Biochemist: Which surface of the target does this antibody Fv cover? The target is a BrnT family toxin from Acidithiobacillus: MIIRRIRWDEQKHQSSLEKHGLDFRDADWVLESHYRLDVPVVRNDEMRLQSFAYVFEVLAVLSLAHAERGEESCIISFRKASAEEREMYHEWLENDFTD

The starting Fv is: VH: QVQLQESGPGLVKPSETLSLTCTVSGFSKKIPGLHWVRQAPGKGLEWLGVIRHRGRTYYNTPFTSRLTISVDTSKNQFSLKLSSVTAADTAVYYCARFIAMGDHHWGQGTLVTVSS VL: EIVLTQSPDFQSVTPKEKVTITCRASQSVDDGLHWYQQKPDQSPKLLIKHASELDSGIPSRFSGSGSGTDFTLTINSLEAEDAATYYCQQSYYDPRTFGQGTKLEIK

Predicted structure:
């Protein structure tokens, strides 16, 4: 069993928590979801993942930006998914999801 | 490759229902997010609403009592109905598909004039 | 509802000059803001997606920047074919909304 370690920049965590009201400590709600959609993105010349999952604890589709470095996940942002992102997520579930 | 084509009557009388269809090439039995946008002559773009997976709809607030968006998957067609129209509803009507991280596809638009 | 306010409403410009159009959102839309070009009697054409990503086939003289509430479309060295109306559009919230438009004319 591989246990993933989660880290973040604490100033970014506090800023994101103030903006969005979601705690980076709860990132496993998305990272461990069986219904997780990962989208590779490049931001500021860095490769990262934007991951999406419905989370019952919040009753919403959540969006988690993270960078993967070895066995660590560096959390960059955590928020509710945008309307566009929810549209994409639900179409993926309907058309492309495989269990 | 995705092609969208609006069609319907170009002239509608006040108080009647405006009815349009959007034919989507390559459409299957699965429902993509399909959006409707209009533009009054010489004016800006106005988002009307969307029909999404499983046929769920969301209508822009001013239109919630008058607008119906629907789909007929057997005909590869989406429909817009706007009831109780006035001259203010005169516009070019577009259907569009906005794919996150991907292509944005617009139909060519169809002018609907509301006049007695 | 998210209000997008563009500036200026209208600008008459000389070819080869740099043009800057701004879009301000009433609330943060993160990077969920897009720029469209529309010529008379045509459908809107996507130029910039997600604030700064140039759409395929769009000339490199177009660029976008910004995040949150303040966004900018830049046309570096304007060409005559760039005479059009430009709209910003946000996709972060439903209802989706558009800016009121910026009309560019060539002197």
């Amino acid at each position: 069993m591989i246990i993933r370690r989660i880290r973040w920049d604490e100033q970014k965590h506090q800023s994101s928590l103030e903006k969005h009201g979601l705690d980076f400590r709860d990132a496993d709600w998305v990272l461990e979801s069986h219904y997780r959609l990962d989208v590779p993105v490049v931001r500021n010349d860095e490769m990262r993942l934007q991951s999406f999952a419905y989370v019952f604890e919040v009753l919403a589709v959540l969006s988690l930006a993270h960078a993967e470095r070895g066995e660590e996940s560096c959390i960059i942002s955590f928020r509710k998914a945008s309307a566009e992102e929810r549209e994409m997520y639900h179409e993926w579930l309907e058309n492309d999801f495989t269990d | 490759q995705v092609q969208l084509q609006e069609s319907g009557p170009g002239l509608v009388k006040p108080s009647e229902t405006l009815s349009l269809t959007c034919t989507v090439s390559g459409f299957s039995k699965k429902i993509p997010g399909l959006h409707w946008v209009r533009q009054a002559p010489g004016k800006g773009l106005e988002w009307l609403g969307v029909i999404r997976h499983r046929g769920r709809t969301y209508y822009n607030t001013p239109f919630t009592s008058r607008l119906t968006i629907s789909v007929d998957t057997s005909k590869n067609q989406f429909s817009l109905k706007l009831s109780s129209v006035t001259a203010a509803d005169t516009a070019v009507y577009y259907c569009a598909r906005f794919i996150a991280m991907g292509d944005h596809h617009w139909g060519q638009g169809t002018l609907v004039t509301v006049s007695s | 509802e998210i209000v997008l306010t563009q500036s200026p409403d209208f600008q008459s410009v000389t070819p080869k000059e740099k043009v800057t159009i701004t879009c301000r959102a009433s609330q943060s839309v993160d990077d969920g803001l897009h720029w469209y070009q529309q010529k008379p009697d045509q459908s809107p054409k996507l130029l910039i997606k997600h604030a700064s990503e140039l759409d395929s086939g769009i000339p490199s003289r177009f660029s976008g920047s910004g995040s949150g509430t303040d966004f900018t479309l830049t046309i570096n060295s304007l060409e005559a074919e760039d005479a059009a109306t430009y709209y910003c559009q946000q996709s972060y919230y439903d209802p989706r909304t558009f800016g009121q438009g910026t009309k560019l004319e060539i002197k």

Structural biologist: It covers a glutamate-rich helix carrying target E84, E87, E91 and E94, and neighbouring strands bearing V39, R43 and R79. Numbering is sequential along each chain, without an antibody scheme. All structures and outcomes here are computed, with no experimental confirmation.

Biochemist: The first variant has heavy-chain G to S at position 33 and M to I at 101, with light-chain P to I at 95 and R to P at 96. Is that beneficial?

Structural biologist: No, it is predicted to be highly detrimental. No reliable binding arrangement emerges. Losing the salt bridge from light-chain R96 to target E87 may contribute, but the four changes cannot be separated.

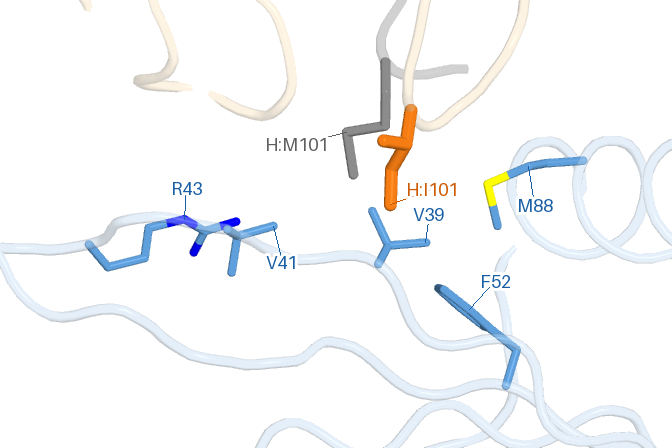
Heavy-chain M to I at position 101, with the old side chain gray, the new one orange, and target V39, V41, R43, F52 and M88 blue. Throughout, dashed lines are the polar contacts of just the one model drawn; a bond that most other predictions lack is treated as absent in the text.

Biochemist: Tighter or looser binding after heavy-chain Y to D at position 58, I to R at 99 and M to F at 101?

Structural biologist: Tighter, by prediction, so this becomes the parent sequence. Where methionine meets only target V39, phenylalanine lies against V39, V41, Q50, F52, E85 and M88. The ring plausibly fills a largely hydrophobic patch between strands and helix. The other two positions make little or no contact, though they could still contribute.

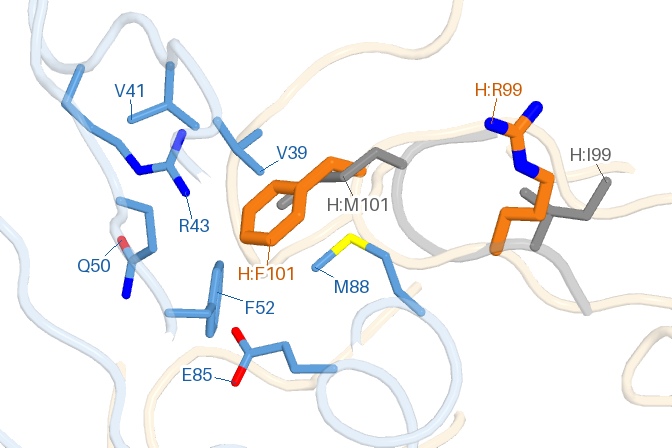
Heavy-chain M to F at position 101 and I to R at 99, with target V39, V41, F52 and M88.

Biochemist: How would you describe the impact of heavy-chain G to K at position 33, with light-chain D to Y at 30 and R to W at 96?

Structural biologist: Strongly negative in the prediction, which cannot place the Fv with confidence. Light-chain D30 ordinarily pairs with target R79, and light-chain R96 with target E84 and E87. Removing those charges while adding bulk probably spoils the fit.

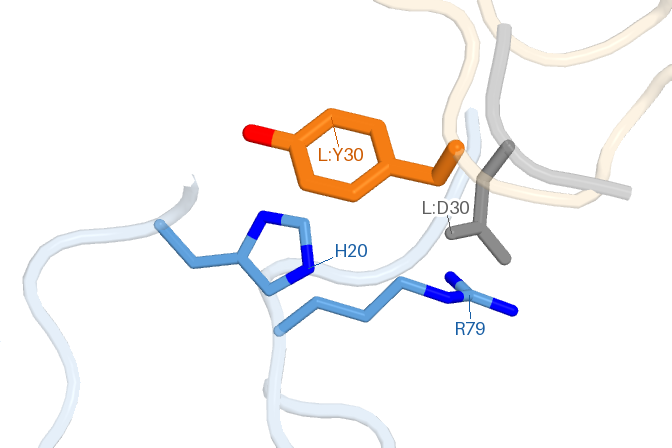
Light-chain D to Y at position 30, with target H20 and R79.

Biochemist: After heavy-chain F to S at position 101 and H to N at 104, plus light-chain S to N at 91 and D to F at 94, does it bind more or less avidly?

Structural biologist: Far less avidly, as modelled. The Fv shifts to target M1, I3, I6 and R25. Losing the aromatic ring, along with hydrogen bonds from heavy-chain H104 and light-chain S91 to target E84, may leave the original site poorly anchored.

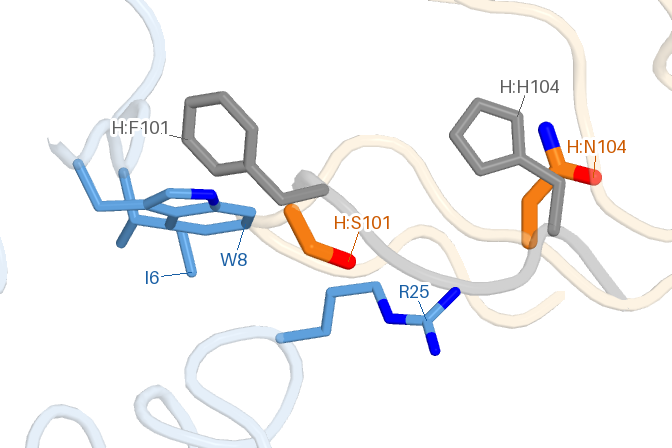
Heavy-chain F to S at position 101 and H to N at 104, with the old binder laid onto the new pose beside target I6, W8 and R25.

Biochemist: Can heavy-chain V to H at position 50 be regarded as beneficial?

Structural biologist: No, it is expected to be detrimental. Either residue only grazes target E87, but heavy-chain R52 loses its salt bridge to that glutamate. The larger histidine may disturb its neighbour's pairing.

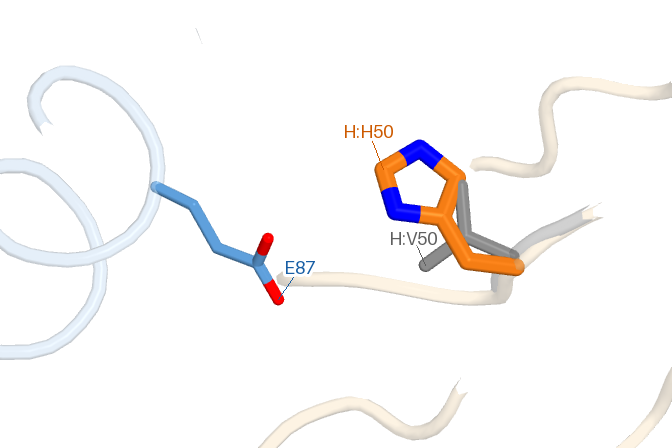
Heavy-chain V to H at position 50, with target E87.

Biochemist: Tighter or looser after light-chain S to G at position 91?

Structural biologist: Tighter, the prediction says, and the parent sequence takes this change. Glycine gives up serine's packing and side-chain hydrogen bond with target E84 but keeps the bond between backbones. Light-chain H34 now hydrogen-bonds to E84, and heavy-chain K30 makes a backbone hydrogen bond to target N95, although some contacts with target R79 and E91 go. The extra room may let the helix settle better.

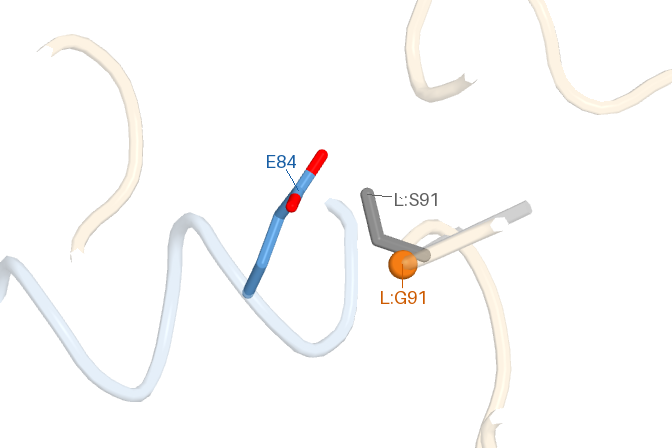
Light-chain S to G at position 91, with target E84.

Biochemist: What is the impact of heavy-chain V to E at position 50 and F to L at 101, with light-chain S to K at 28?

Structural biologist: The computed impact is strongly negative. The new glutamate sits near target E87, where repulsion is likely. Leucine keeps target V39 and M88 but misses V41 and F52, and the lysine finds no lasting partner.

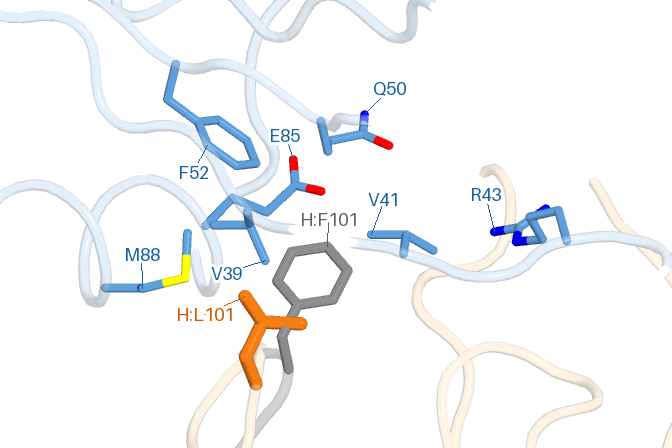
Heavy-chain F to L at position 101, with target V39, V41, F52 and M88.

Biochemist: With heavy-chain F to L at position 101 alone, does it bind more or less avidly?

Structural biologist: Less avidly, it seems from the model. Target V41 and F52 again lose contact, suggesting that the patch needs the ring's breadth as well as its hydrophobicity. The drop is smaller than in the previous variant, so one or both of the other changes there probably add harm.

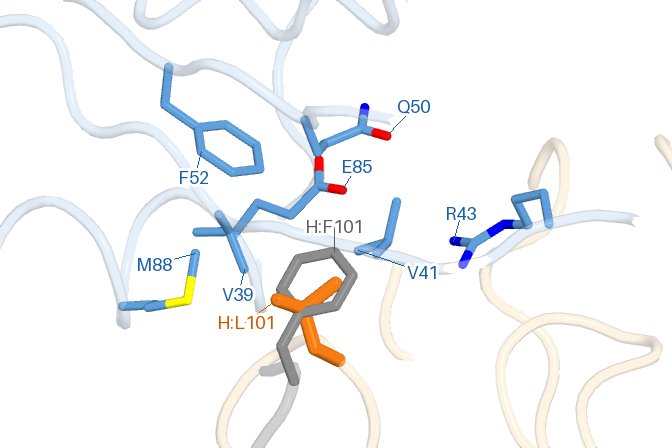
Heavy-chain F to L at position 101, beside target V39, V41, Q50, F52, E85 and M88.

Biochemist: Is there a benefit from heavy-chain P to E at position 32 and F to P at 98, with light-chain G to L at 91?

Structural biologist: No, predicted binding weakens. The glutamate adds contact with target H90 and a backbone hydrogen bond to E91, the new proline only skims the helix, and leucine rests on target E84 while adding a backbone bond to A83. These gains do not explain the decline.

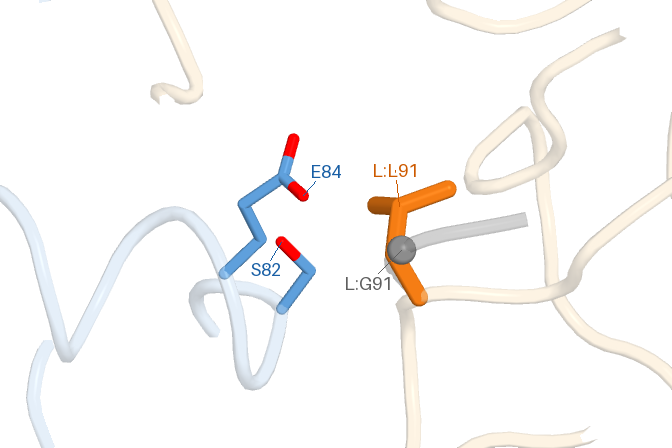
Light-chain G to L at position 91, with target S82 and E84.

Biochemist: Tighter or looser after heavy-chain P to Y at position 32, with light-chain G to S at 91 and P to S at 95?

Structural biologist: Much looser, as computed. Tyrosine reaches target E94 as well as E91, light-chain S91 regains its contacts with target E84, and position 95 stays off the target, so contacts again offer no explanation. Undoing the favorable glycine and replacing two prolines that may shape the loops could both be costly.

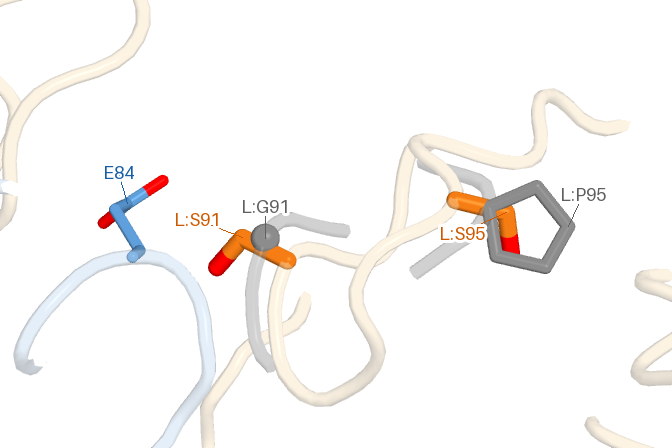
Light-chain G to S at position 91 and P to S at 95, with target E84.

Biochemist: How would you describe the effect of heavy-chain R to P at position 99, with light-chain G to S at 91 and P to Y at 95?

Structural biologist: Very negative, most likely, going by the prediction. In the parent sequence, heavy-chain R97 and R99 form salt bridges with target E91, and both vanish. Light-chain position 91 loses its backbone bond to target E84, which heavy-chain H35 and R52 now engage. The tyrosine makes no stable contact. Altered loop shapes may be displacing the helix.

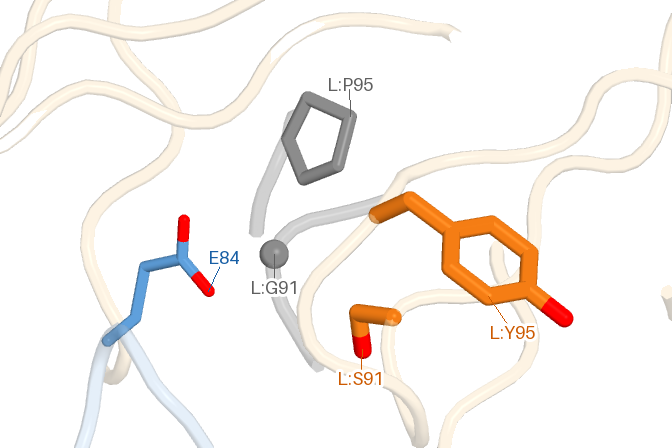
Light-chain G to S at position 91 and P to Y at 95, with target E84.

Biochemist: After heavy-chain I to S at position 31 and G to S at 33, plus light-chain E to I at 53 and Y to D at 93, is binding more or less avid?

Structural biologist: More avid, the model suggests, and all four enter the parent sequence. From positions with little or no contact before, heavy-chain S31 hydrogen-bonds to target E94, and heavy-chain S33 to target E91 while touching E87. Small hydroxyl groups suit these carboxylates. Target R43 gains packing from light-chain I53 and hydrogen bonds from light-chain H50 and S52. The aspartate stays peripheral, and no single change can take the credit.

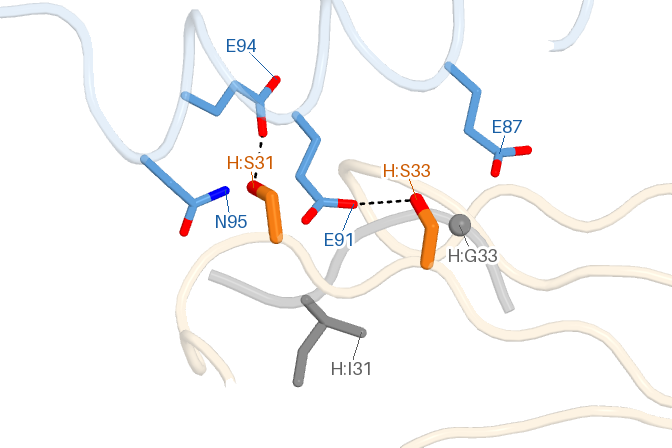
Heavy-chain G to S at position 33 and I to S at 31, with target E87, E91, E94 and N95.

Biochemist: Can heavy-chain R to F at position 99, with light-chain D to E at 31 and D to I at 93, be considered beneficial?

Structural biologist: No, it is predicted to be inconsequential, so the parent sequence stays. Phenylalanine loses the salt bridge to target E91, glutamate trades bridges with target R43 and R79 for packing against R43, and isoleucine, like aspartate, just brushes target A83. Those bridges may be dispensable, or their loss offset in ways the contacts do not show.

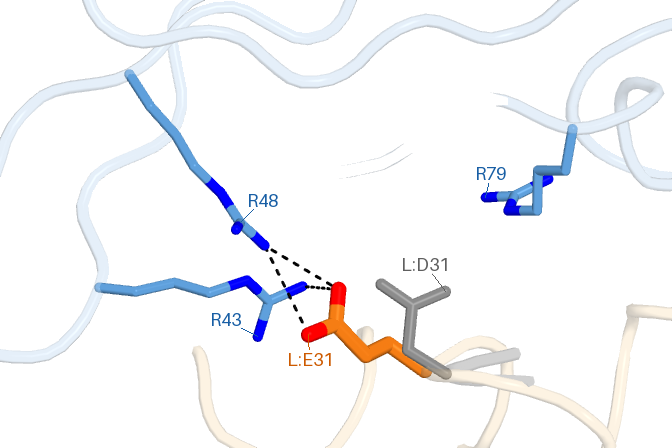
Light-chain D to E at position 31, with target R43, R48 and R79.

Biochemist: Tighter or looser after heavy-chain R to F at position 54 and A to Y at 100, with light-chain G to D at 32 and R to N at 96?

Structural biologist: Far looser, by prediction. Replacing the arginines removes salt bridges to target E94 and E87, while the aspartate brings negative charge close to target E84. That probably outweighs its hydrogen bond to target S82 and the tyrosine's added contact with target F52.

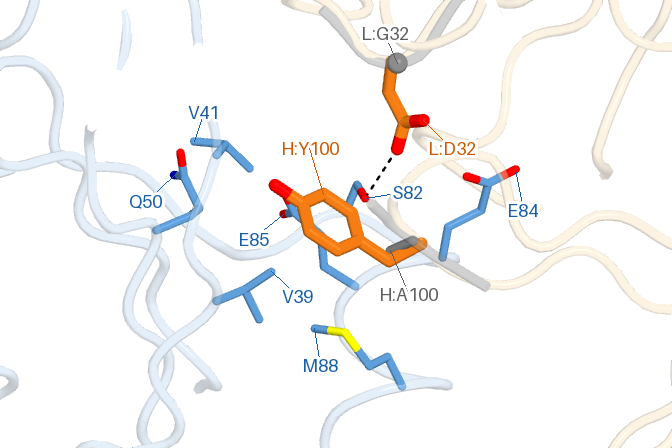
Heavy-chain A to Y at position 100 and light-chain G to D at 32, with target S82, E84, E85 and M88.

Biochemist: What is the impact of heavy-chain R to F at position 99, with light-chain D to N at 31 and R to T at 96?

Structural biologist: Negative, as modelled. Phenylalanine keeps target M88 but loses E91, asparagine scarcely reaches target R43 and R79, and threonine lets go of target E84 and E87. Since similar changes at the first two positions are tolerated in an earlier variant, losing light-chain R96 is the likeliest cause.

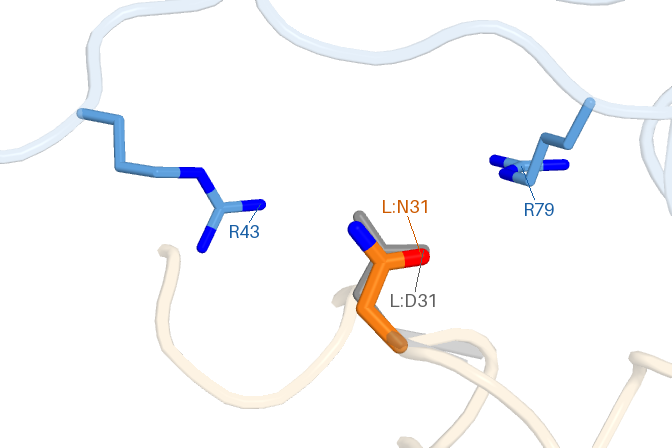
Light-chain D to N at position 31, with target R43 and R79.

Biochemist: Which sequence comes out best overall?

Structural biologist: The one carrying heavy-chain S31, S33, D58, R99 and F101 with light-chain I53, G91 and D93. Its predicted binding is far better than the start's, and its interface is modelled with confidence.

The sequence is: VH: QVQLQESGPGLVKPSETLSLTCTVSGFSKKSPSLHWVRQAPGKGLEWLGVIRHRGRTDYNTPFTSRLTISVDTSKNQFSLKLSSVTAADTAVYYCARFRAFGDHHWGQGTLVTVSS VL: EIVLTQSPDFQSVTPKEKVTITCRASQSVDDGLHWYQQKPDQSPKLLIKHASILDSGIPSRFSGSGSGTDFTLTINSLEAEDAATYYCQQGYDDPRTFGQGTKLEIK

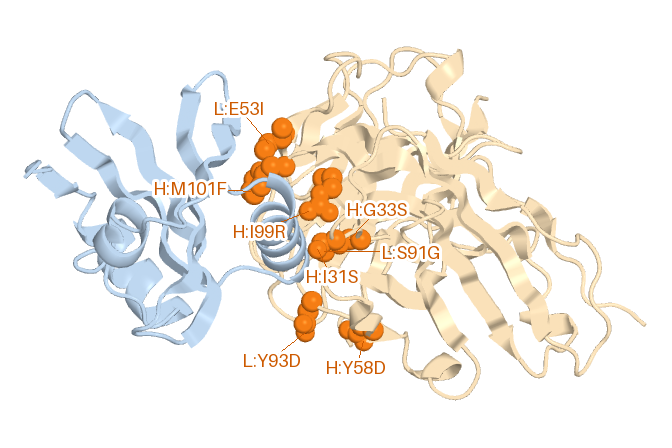
The whole final complex, with the target pale blue, the binder pale orange, and side chains that differ from the start as orange spheres.

Biochemist: So what does this target want from a binder?

Structural biologist: The predictions favor positive charges and hydrogen-bond donors along the acidic helix. Heavy-chain R52 and light-chain R96 pair with target E87, heavy-chain R97 with target E91, and heavy-chain R54 with target E94, supported by serines at heavy-chain 31 and 33. They also favor phenylalanine at heavy-chain 101, against target V39, V41 and F52, and glycine at light-chain 91, bonded to the backbone of target E84. Those two preferences have support from single changes, while heavy-chain 99 and light-chain 31 look more tolerant.

They disfavor histidine or glutamate at heavy-chain 50, smaller side chains at heavy-chain 101, and new negative charge beside target E84 or E87. Every variant replacing light-chain P95 or R96 also fares worse, though always alongside other changes, so the predictions favor keeping both.